Fitting a nanobody to an acidic surface of YebG

A surface crowded with carboxylates is awkward to bind: burying them costs hydration, which a binder must repay with salt bridges, hydrogen bonds and nonpolar packing. This largely helical site on damage-inducible protein YebG, from Gammaproteobacteria, posed that problem, with methionines and leucines scattered among its acids.

Target: MAVTALYFSDRDGQDMALKNPDKMLFTTKAEADARDKMLELSEEIMVFLQRRVDNLPDELAEQCALAIAEERDLFQKALKKPELLNEDAE

Starting nanobody: QVQLVESGGGLVQAGGSLRLSCAASGSRFRFSTLGWYRQAPGKQRELVAAISFLGTLAYADSVKGRFTISRDNAKNTVYLQMNSLKPGDTAVYYCNLYYARLGIPNDYWGQGTQVTVSS

Backbone model:
């Protein structure tokens, strides 16, 4: 008999995670922790953008923050080599 | 800290519509998951709908296609549009505000508003 554990970010919360298992339930703690950190970064990016950009609508701030936070490693590298942001673009 | 006040409940005939509202005060509303839960007599409270701070949606299977959750961050208000109501939707509906900070989950609940659907 085997036991399987599923992990989720506390920032998503259990009820939300159970309703979105493909995106919010993980078989490893490391994956759930990575999502938790990405969500934390998303919140901070949204605050930053709406502080620095006048009249930025909530929906656009959300989309921008998520896109950036999901690619944090790419953005970190791009500080030294900006073309990396669009290297795979068509 | 956080206070939640529901409104918009009442008596409606089957097939009708209601719109619930929940106003929040003293909260991290913008960065919280907002939800509606319901509890019928003799049953456990169940999730009806939720919307995350990033706009991710969740619905109970029994309400998909009939209910729509939305949020207005400028007014610190979450809504539940309930269409095509059925007698089985009769319950007390509770507003919920949820967030986690520093590894600590925080749940806040309103006092509830009664929805009664007559046949």
């Amino acid at each position: 008999m085997a036991v399987t554990a599923l992990y989720f970010s506390d920032r998503d919360g259990q009820d939300m995670a159970l309703k979105n298992p493909d995106k919010m339930l993980f078989t490893t703690k490391a994956e759930a922790d990575a999502r938790d950190k990405m969500l934390e970064l998303s919140e901070e990016i949204m605050v930053f953008l709406q502080r620095r950009v006048d009249n930025l609508p909530d929906e656009l701030a959300e989309q921008c923050a998520l896109a950036i936070a999901e690619e944090r490693d790419l953005f970190q590298k791009a500080l030294k080599k900006p073309e990396l942001l669009n290297e795979d673009a068509e | 800290q956080v206070q939640l006040v529901e409104s918009g409940g009442g008596l409606v005939q089957a097939g009708g519509s209601l719109r619930l509202s929940c106003a929040a005060s003293g909260s991290r509303f913008r960065f919280s998951t907002l939800g509606w839960y319901r509890q019928a007599p003799g049953k456990q409270r169940e999730l009806v709908a939720a919307i995350s701070f990033l706009g991710t949606l969740a619905y109970a299977d029994s309400v998909k296609g009939r209910f729509t959750i939305s949020r207005d961050n400028a007014k610190n208000t979450v809504y539940l549009q309930m269409n095509s109501l059925k007698p089985g939707d009769t319950a007390v509906y509770y507003c919920n505000l949820y967030y986690a900070r520093l590894g600590i989950p925080n749940d806040y609940w309103g006092q509830g508003t009664q929805v009664t659907v007559s046949s």

All structures and effects on binding were computed predictions, and none was measured. Each variant was made from the best design so far, called the parent, and compared with it. All mutations were in the nanobody, and numbering is sequential along each chain rather than by an antibody scheme.

1. R30Q, L54T and G103F changed all three CDRs. R30 had formed a salt bridge with target D58, L54 had grazed target L39, M46, E62 and L66, and G103 had grazed target D10. Predicted binding was greatly reduced. No reliable pose emerged, so the lost charge pair was only a possible cause.

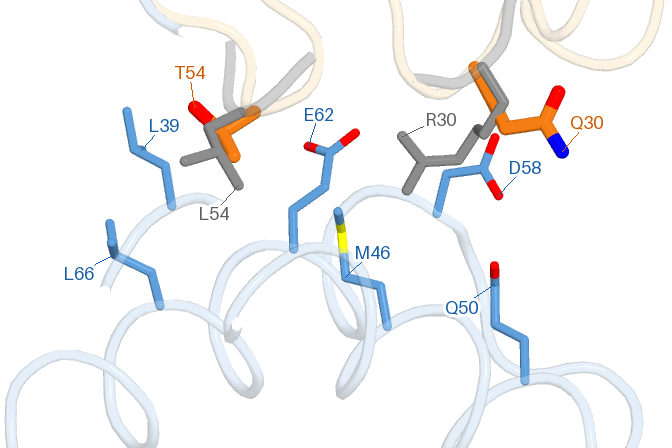
L54T and R30Q overlaid on the parent's pose, with old side chains gray, new ones orange and target L39, M46, Q50, D58, E62 and L66 blue. The close-ups each come from a single predicted structure, whose polar contacts are dashed; the description keeps to bonds found in a majority of the models.

2. F31K and L54P replaced a CDR1 ring resting on target E43, M46 and V47, and the lightly engaged CDR2 leucine. The variant scored far below the parent. It could not be placed with confidence; a charge against nonpolar side chains or a proline distorting CDR2 might have been responsible.

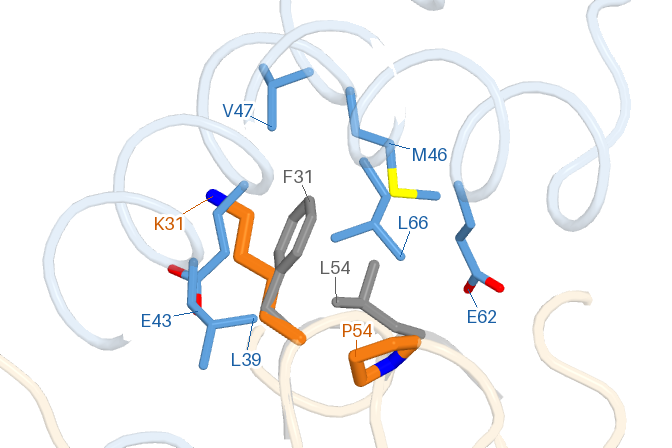
F31K and L54P with target L39, E43, M46, V47, E62 and L66.

3. A50L, Y59L and L102R altered little-used positions: A50 had brushed target M16, Y59 had brushed target K19, and L102 had lacked a steady partner. Predicted binding improved, and all three were carried forward. L50 packed against target D15 and M16, while nanobody A58 lost its M16 contact. L59 and R102 only grazed target K19 and R11, respectively, so space filling by L50 was the likeliest contribution, though not isolated.

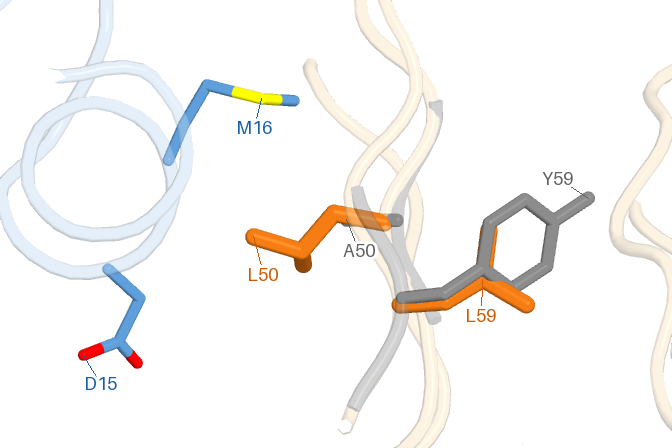
A50L and Y59L with target D15 and M16.

4. R30Y and L54I exchanged an arginine, now paired with both target D58 and E62, and the leucine near target L66. The result was inferior by the score. Y30 lay against D58, I54 met L66, and nanobody N73 gained a hydrogen bond to E62, while nanobody F53 left target M46. The new contacts probably did not repay the lost salt bridges.

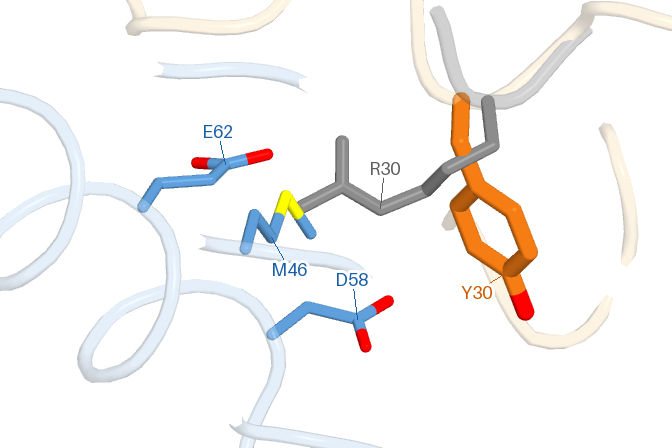
R30Y with target M46, D58 and E62.

5. I51M came with Y98I. I51 had skimmed target M16, whereas Y98 in CDR3 had hydrogen-bonded to the target's D10 backbone and covered its G13. Predicted binding fell sharply. M51 remained peripheral, I98 made no lasting contact, and nanobody R28 and F53 lost target E43 and M46, respectively. Isoleucine plausibly lacked the reach and hydroxyl to hold the target loop.

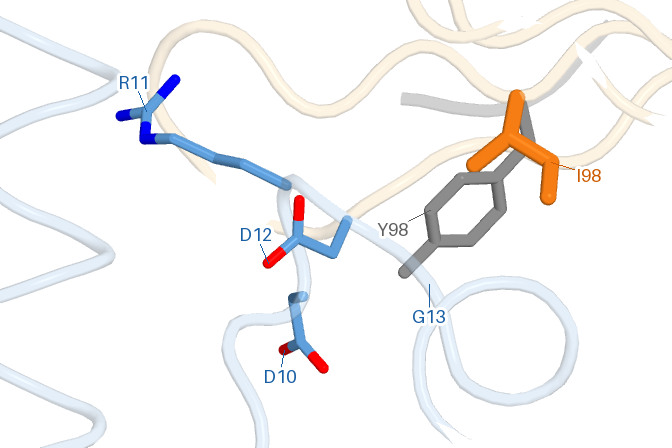
Y98I with target D10, R11, D12 and G13.

6. S52G, L54I and G103D changed light contacts with target M16, the patch around target L66, and target D10, respectively. This variant scored below the parent. G52 and I54 stayed marginal, D103 had no steady partner, and nanobody R28 lost its salt bridge to target E43. A looser CDR2 or repulsion from the acidic surface may have contributed.

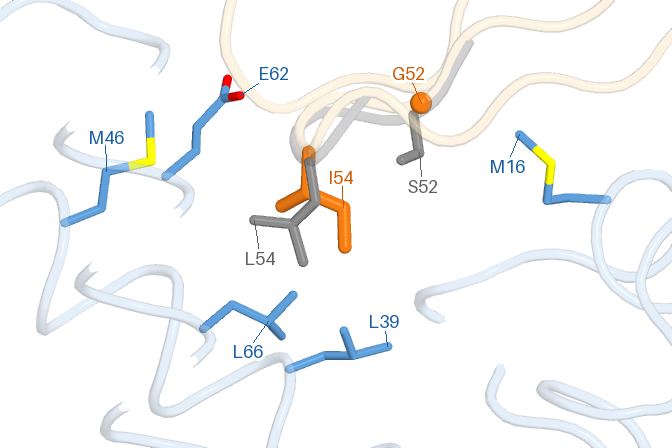
L54I and S52G with target M16, L39, M46, E62 and L66.

7. S52A, F53L and T56A trimmed CDR2, where S52 had bordered target M16, F53 had covered target E43 and M46, and T56 had met target M24. Predicted binding was essentially unchanged, so the parent stayed. L53 now touched target E62, and A56 target M16. Nanobody L54 and L57 gained backbone hydrogen bonds to target E62 and N20, and L54 packed against target L66, apparently offsetting the losses.

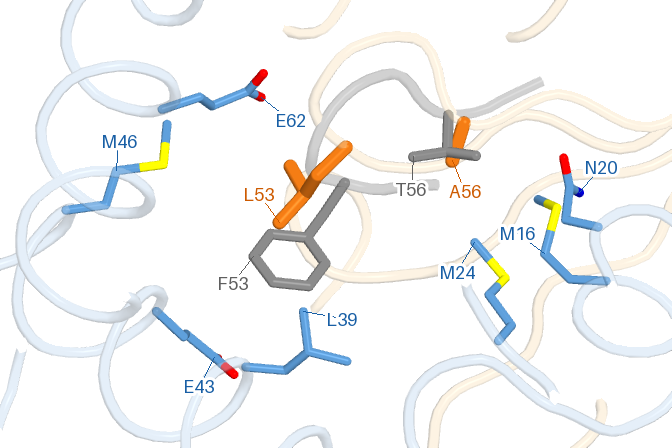
F53L and T56A with target M16, N20, M24, L39, E43, M46 and E62.

8. A58Q, L59T and Y98D replaced two residues beside target K19 and the tyrosine holding target D10 and G13. The variant was far inferior by the score. Its pose was too uncertain to read, but an aspartate facing an acidic loop was a reasonable suspect.

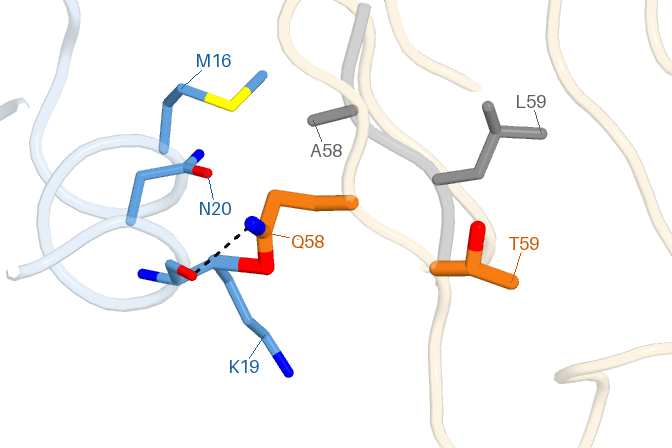
A58Q and L59T with target M16, K19 and N20.

9. R28K, T33Y and G103K came next. R28 had paired with target E43, T33 had brushed target D12 and M16, and G103 had bordered target D10. Predicted binding was strongly reduced. Neither lysine found a steady partner, and nanobody A100 left D10. Yet Y33 hydrogen-bonded to target D12 and the R11 backbone, and nanobody R101 gained salt bridges to target E43 and E44. The contacts did not explain so large a drop.

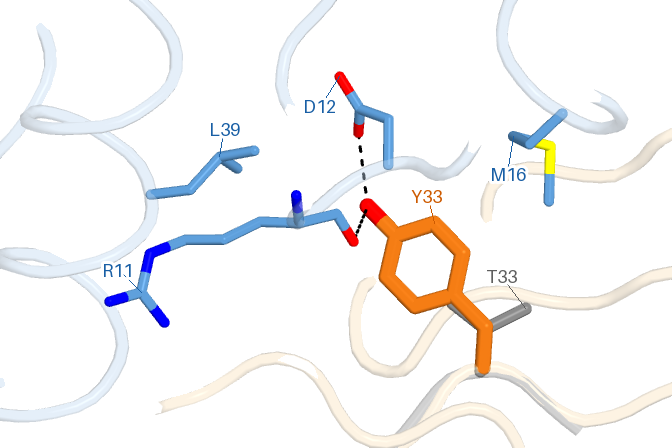
T33Y with target R11, D12, M16 and L39.

10. S52P alone replaced the serine at the edge of target M16. It scored below the parent. Proline packed against M16, but nanobody T56 lost target M24, suggesting that the rigid ring bent CDR2 unfavorably.

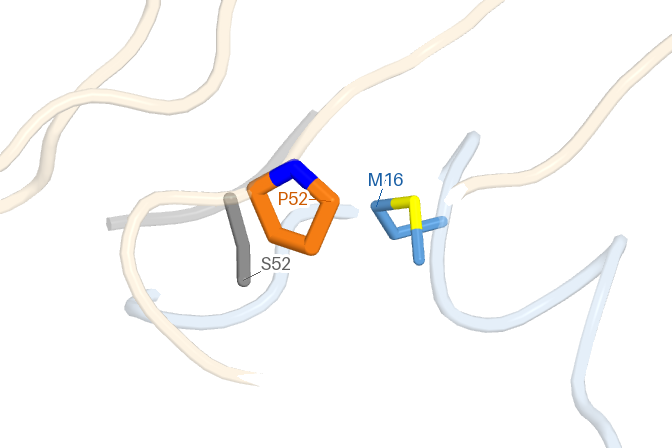
S52P with target M16.

11. R30I, A58Q and L59W changed the arginine bridging target D58 and E62 and both residues beside target K19. Predicted binding dropped steeply, with no dependable pose. Lost charge pairing or crowding near K19 could have been the cause.

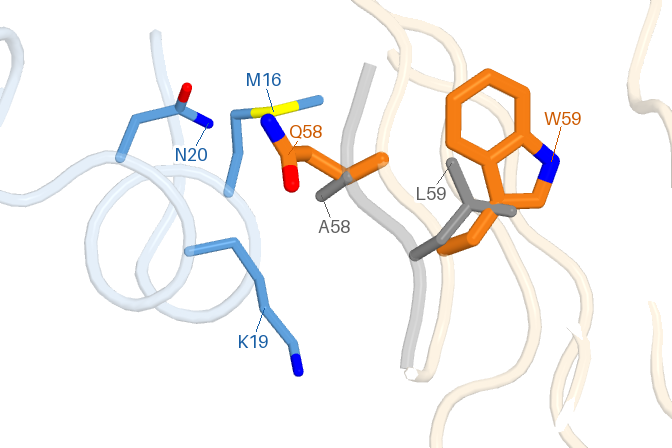
A58Q and L59W with target M16, K19 and N20.

12. T33L and L57Y enlarged residues that had lightly touched target M16, along with target D12 and N20, respectively. By the score, this pair was inferior. L33 settled against M16 and nanobody N73 against target D58, but Y57 stayed peripheral and nanobody T56 lost target M24. The added bulk may have displaced CDR2.

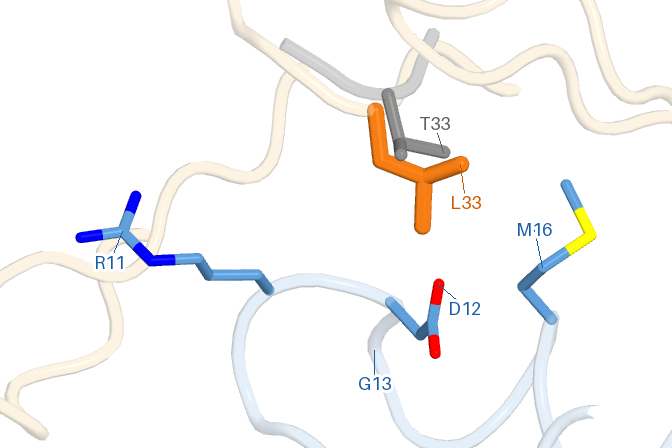
T33L with target R11, D12, G13 and M16.

13. G103T alone gave a side chain to the CDR3 glycine near target D10. The variant scored above the parent and replaced it. T103 had no steady target contact, but nanobody R101 gained salt bridges to target E43 and E44, while nanobody R28 released E43 and A100 left D10. Threonine probably acted through loop shape. The same bridges had appeared in variant 9, so they did not guarantee a gain.

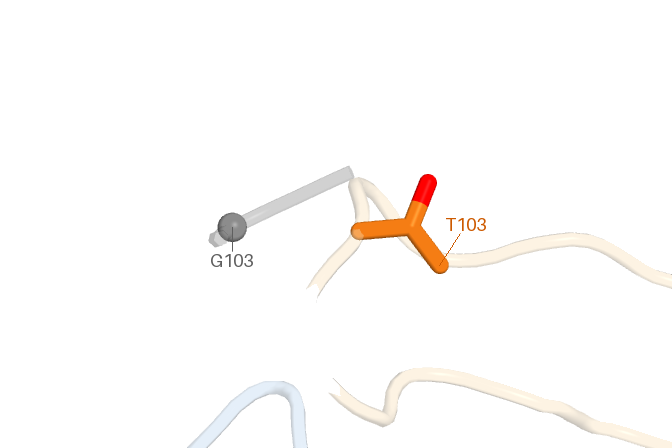
G103T, with the old binder overlaid on the new pose and no target residue near enough to draw.

14. S52D and P105K put charges in place of the serine skimming target M16 and a proline resting on target D10. Predicted binding improved, and both were kept. K105 formed a salt bridge with D10, and D52 packed against M16 despite the nearby like charge of target D12. Nanobody F31 and F53 both engaged target R11, although R30 and R102 lost bridges to target E62 and E44. The new charge pair was a plausible cause, but neither mutation was tested alone.

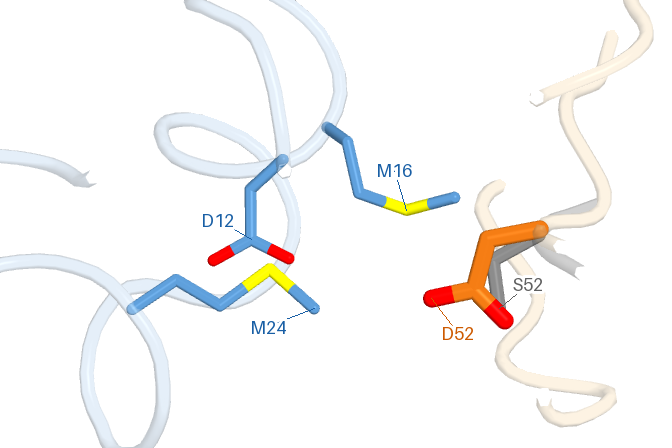
S52D with target D12, M16 and M24.

15. L50A, F53Y and T56I revisited CDR2. L50 had covered target D15 and M16, F53 had nestled among target R11, L39, S42, E43 and M46, and T56 had met target M24. The variant scored far below its parent. A50 barely reached M16, Y53 packed less widely but hydrogen-bonded to the L39 backbone, and I56 touched both M16 and M24. Nanobody F31 lost its backbone bond to R11. A gap at position 50 or a poorly accommodated hydroxyl at 53 may have outweighed the gains.

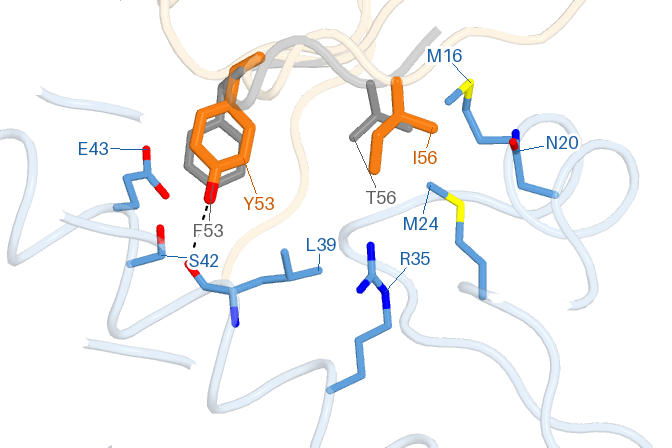
F53Y and T56I with target M16, N20, M24, R35, L39, S42 and E43.

16. L54Y, T56A and R102K altered packing on target S42 and E62, packing on target M24, and a salt bridge to target E40, respectively. Predicted binding was reduced. Y54 lay against target E62 and L66, A56 only grazed target M16 and M24, and K102 had no steady partner. Nanobody R30 also lost its bridge to target D58, so weaker charge pairing was one likely cost.

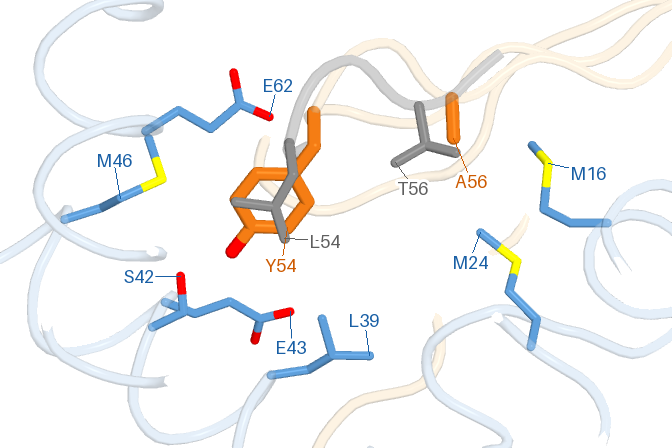
L54Y and T56A with target M16, M24, L39, S42, E43, M46 and E62.

Variant 14 was the best overall and scored far above the start. It carried A50L, S52D, Y59L, L102R, G103T and P105K, and its interface was predicted with confidence.

Final nanobody: QVQLVESGGGLVQAGGSLRLSCAASGSRFRFSTLGWYRQAPGKQRELVALIDFLGTLALADSVKGRFTISRDNAKNTVYLQMNSLKPGDTAVYYCNLYYARRTIKNDYWGQGTQVTVSS

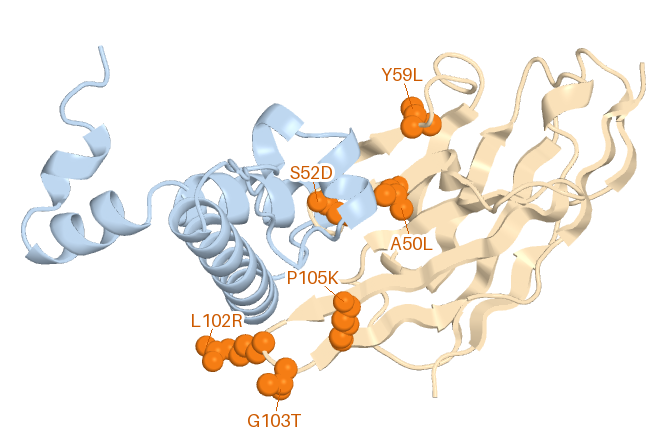
The final complex, with the target pale blue, the nanobody pale orange and side chains that differ from the start as orange spheres.

The predictions favored positive side chains facing the target's acids: nanobody R30 at D58, R101 at E40, E43 and E44, R102 at E40, and K105 at D10. They also favored fitted nonpolar packing, with nanobody F31 and F53 around target M46, L50 against target M16 and T56 against target M24. Nanobody Y37, Y98 and Y99 supplied hydrogen bonds to target D15, D10 and E43, and threonine at 103 helped without a steady contact of its own.

The predictions disfavored proline at nanobody position 52. Variants that replaced R30, F31, L54 or Y98, or enlarged T33 or A58, also scored lower, although each carried several mutations, which left individual blame uncertain. New contacts often failed to improve predicted binding when established ones were lost with them.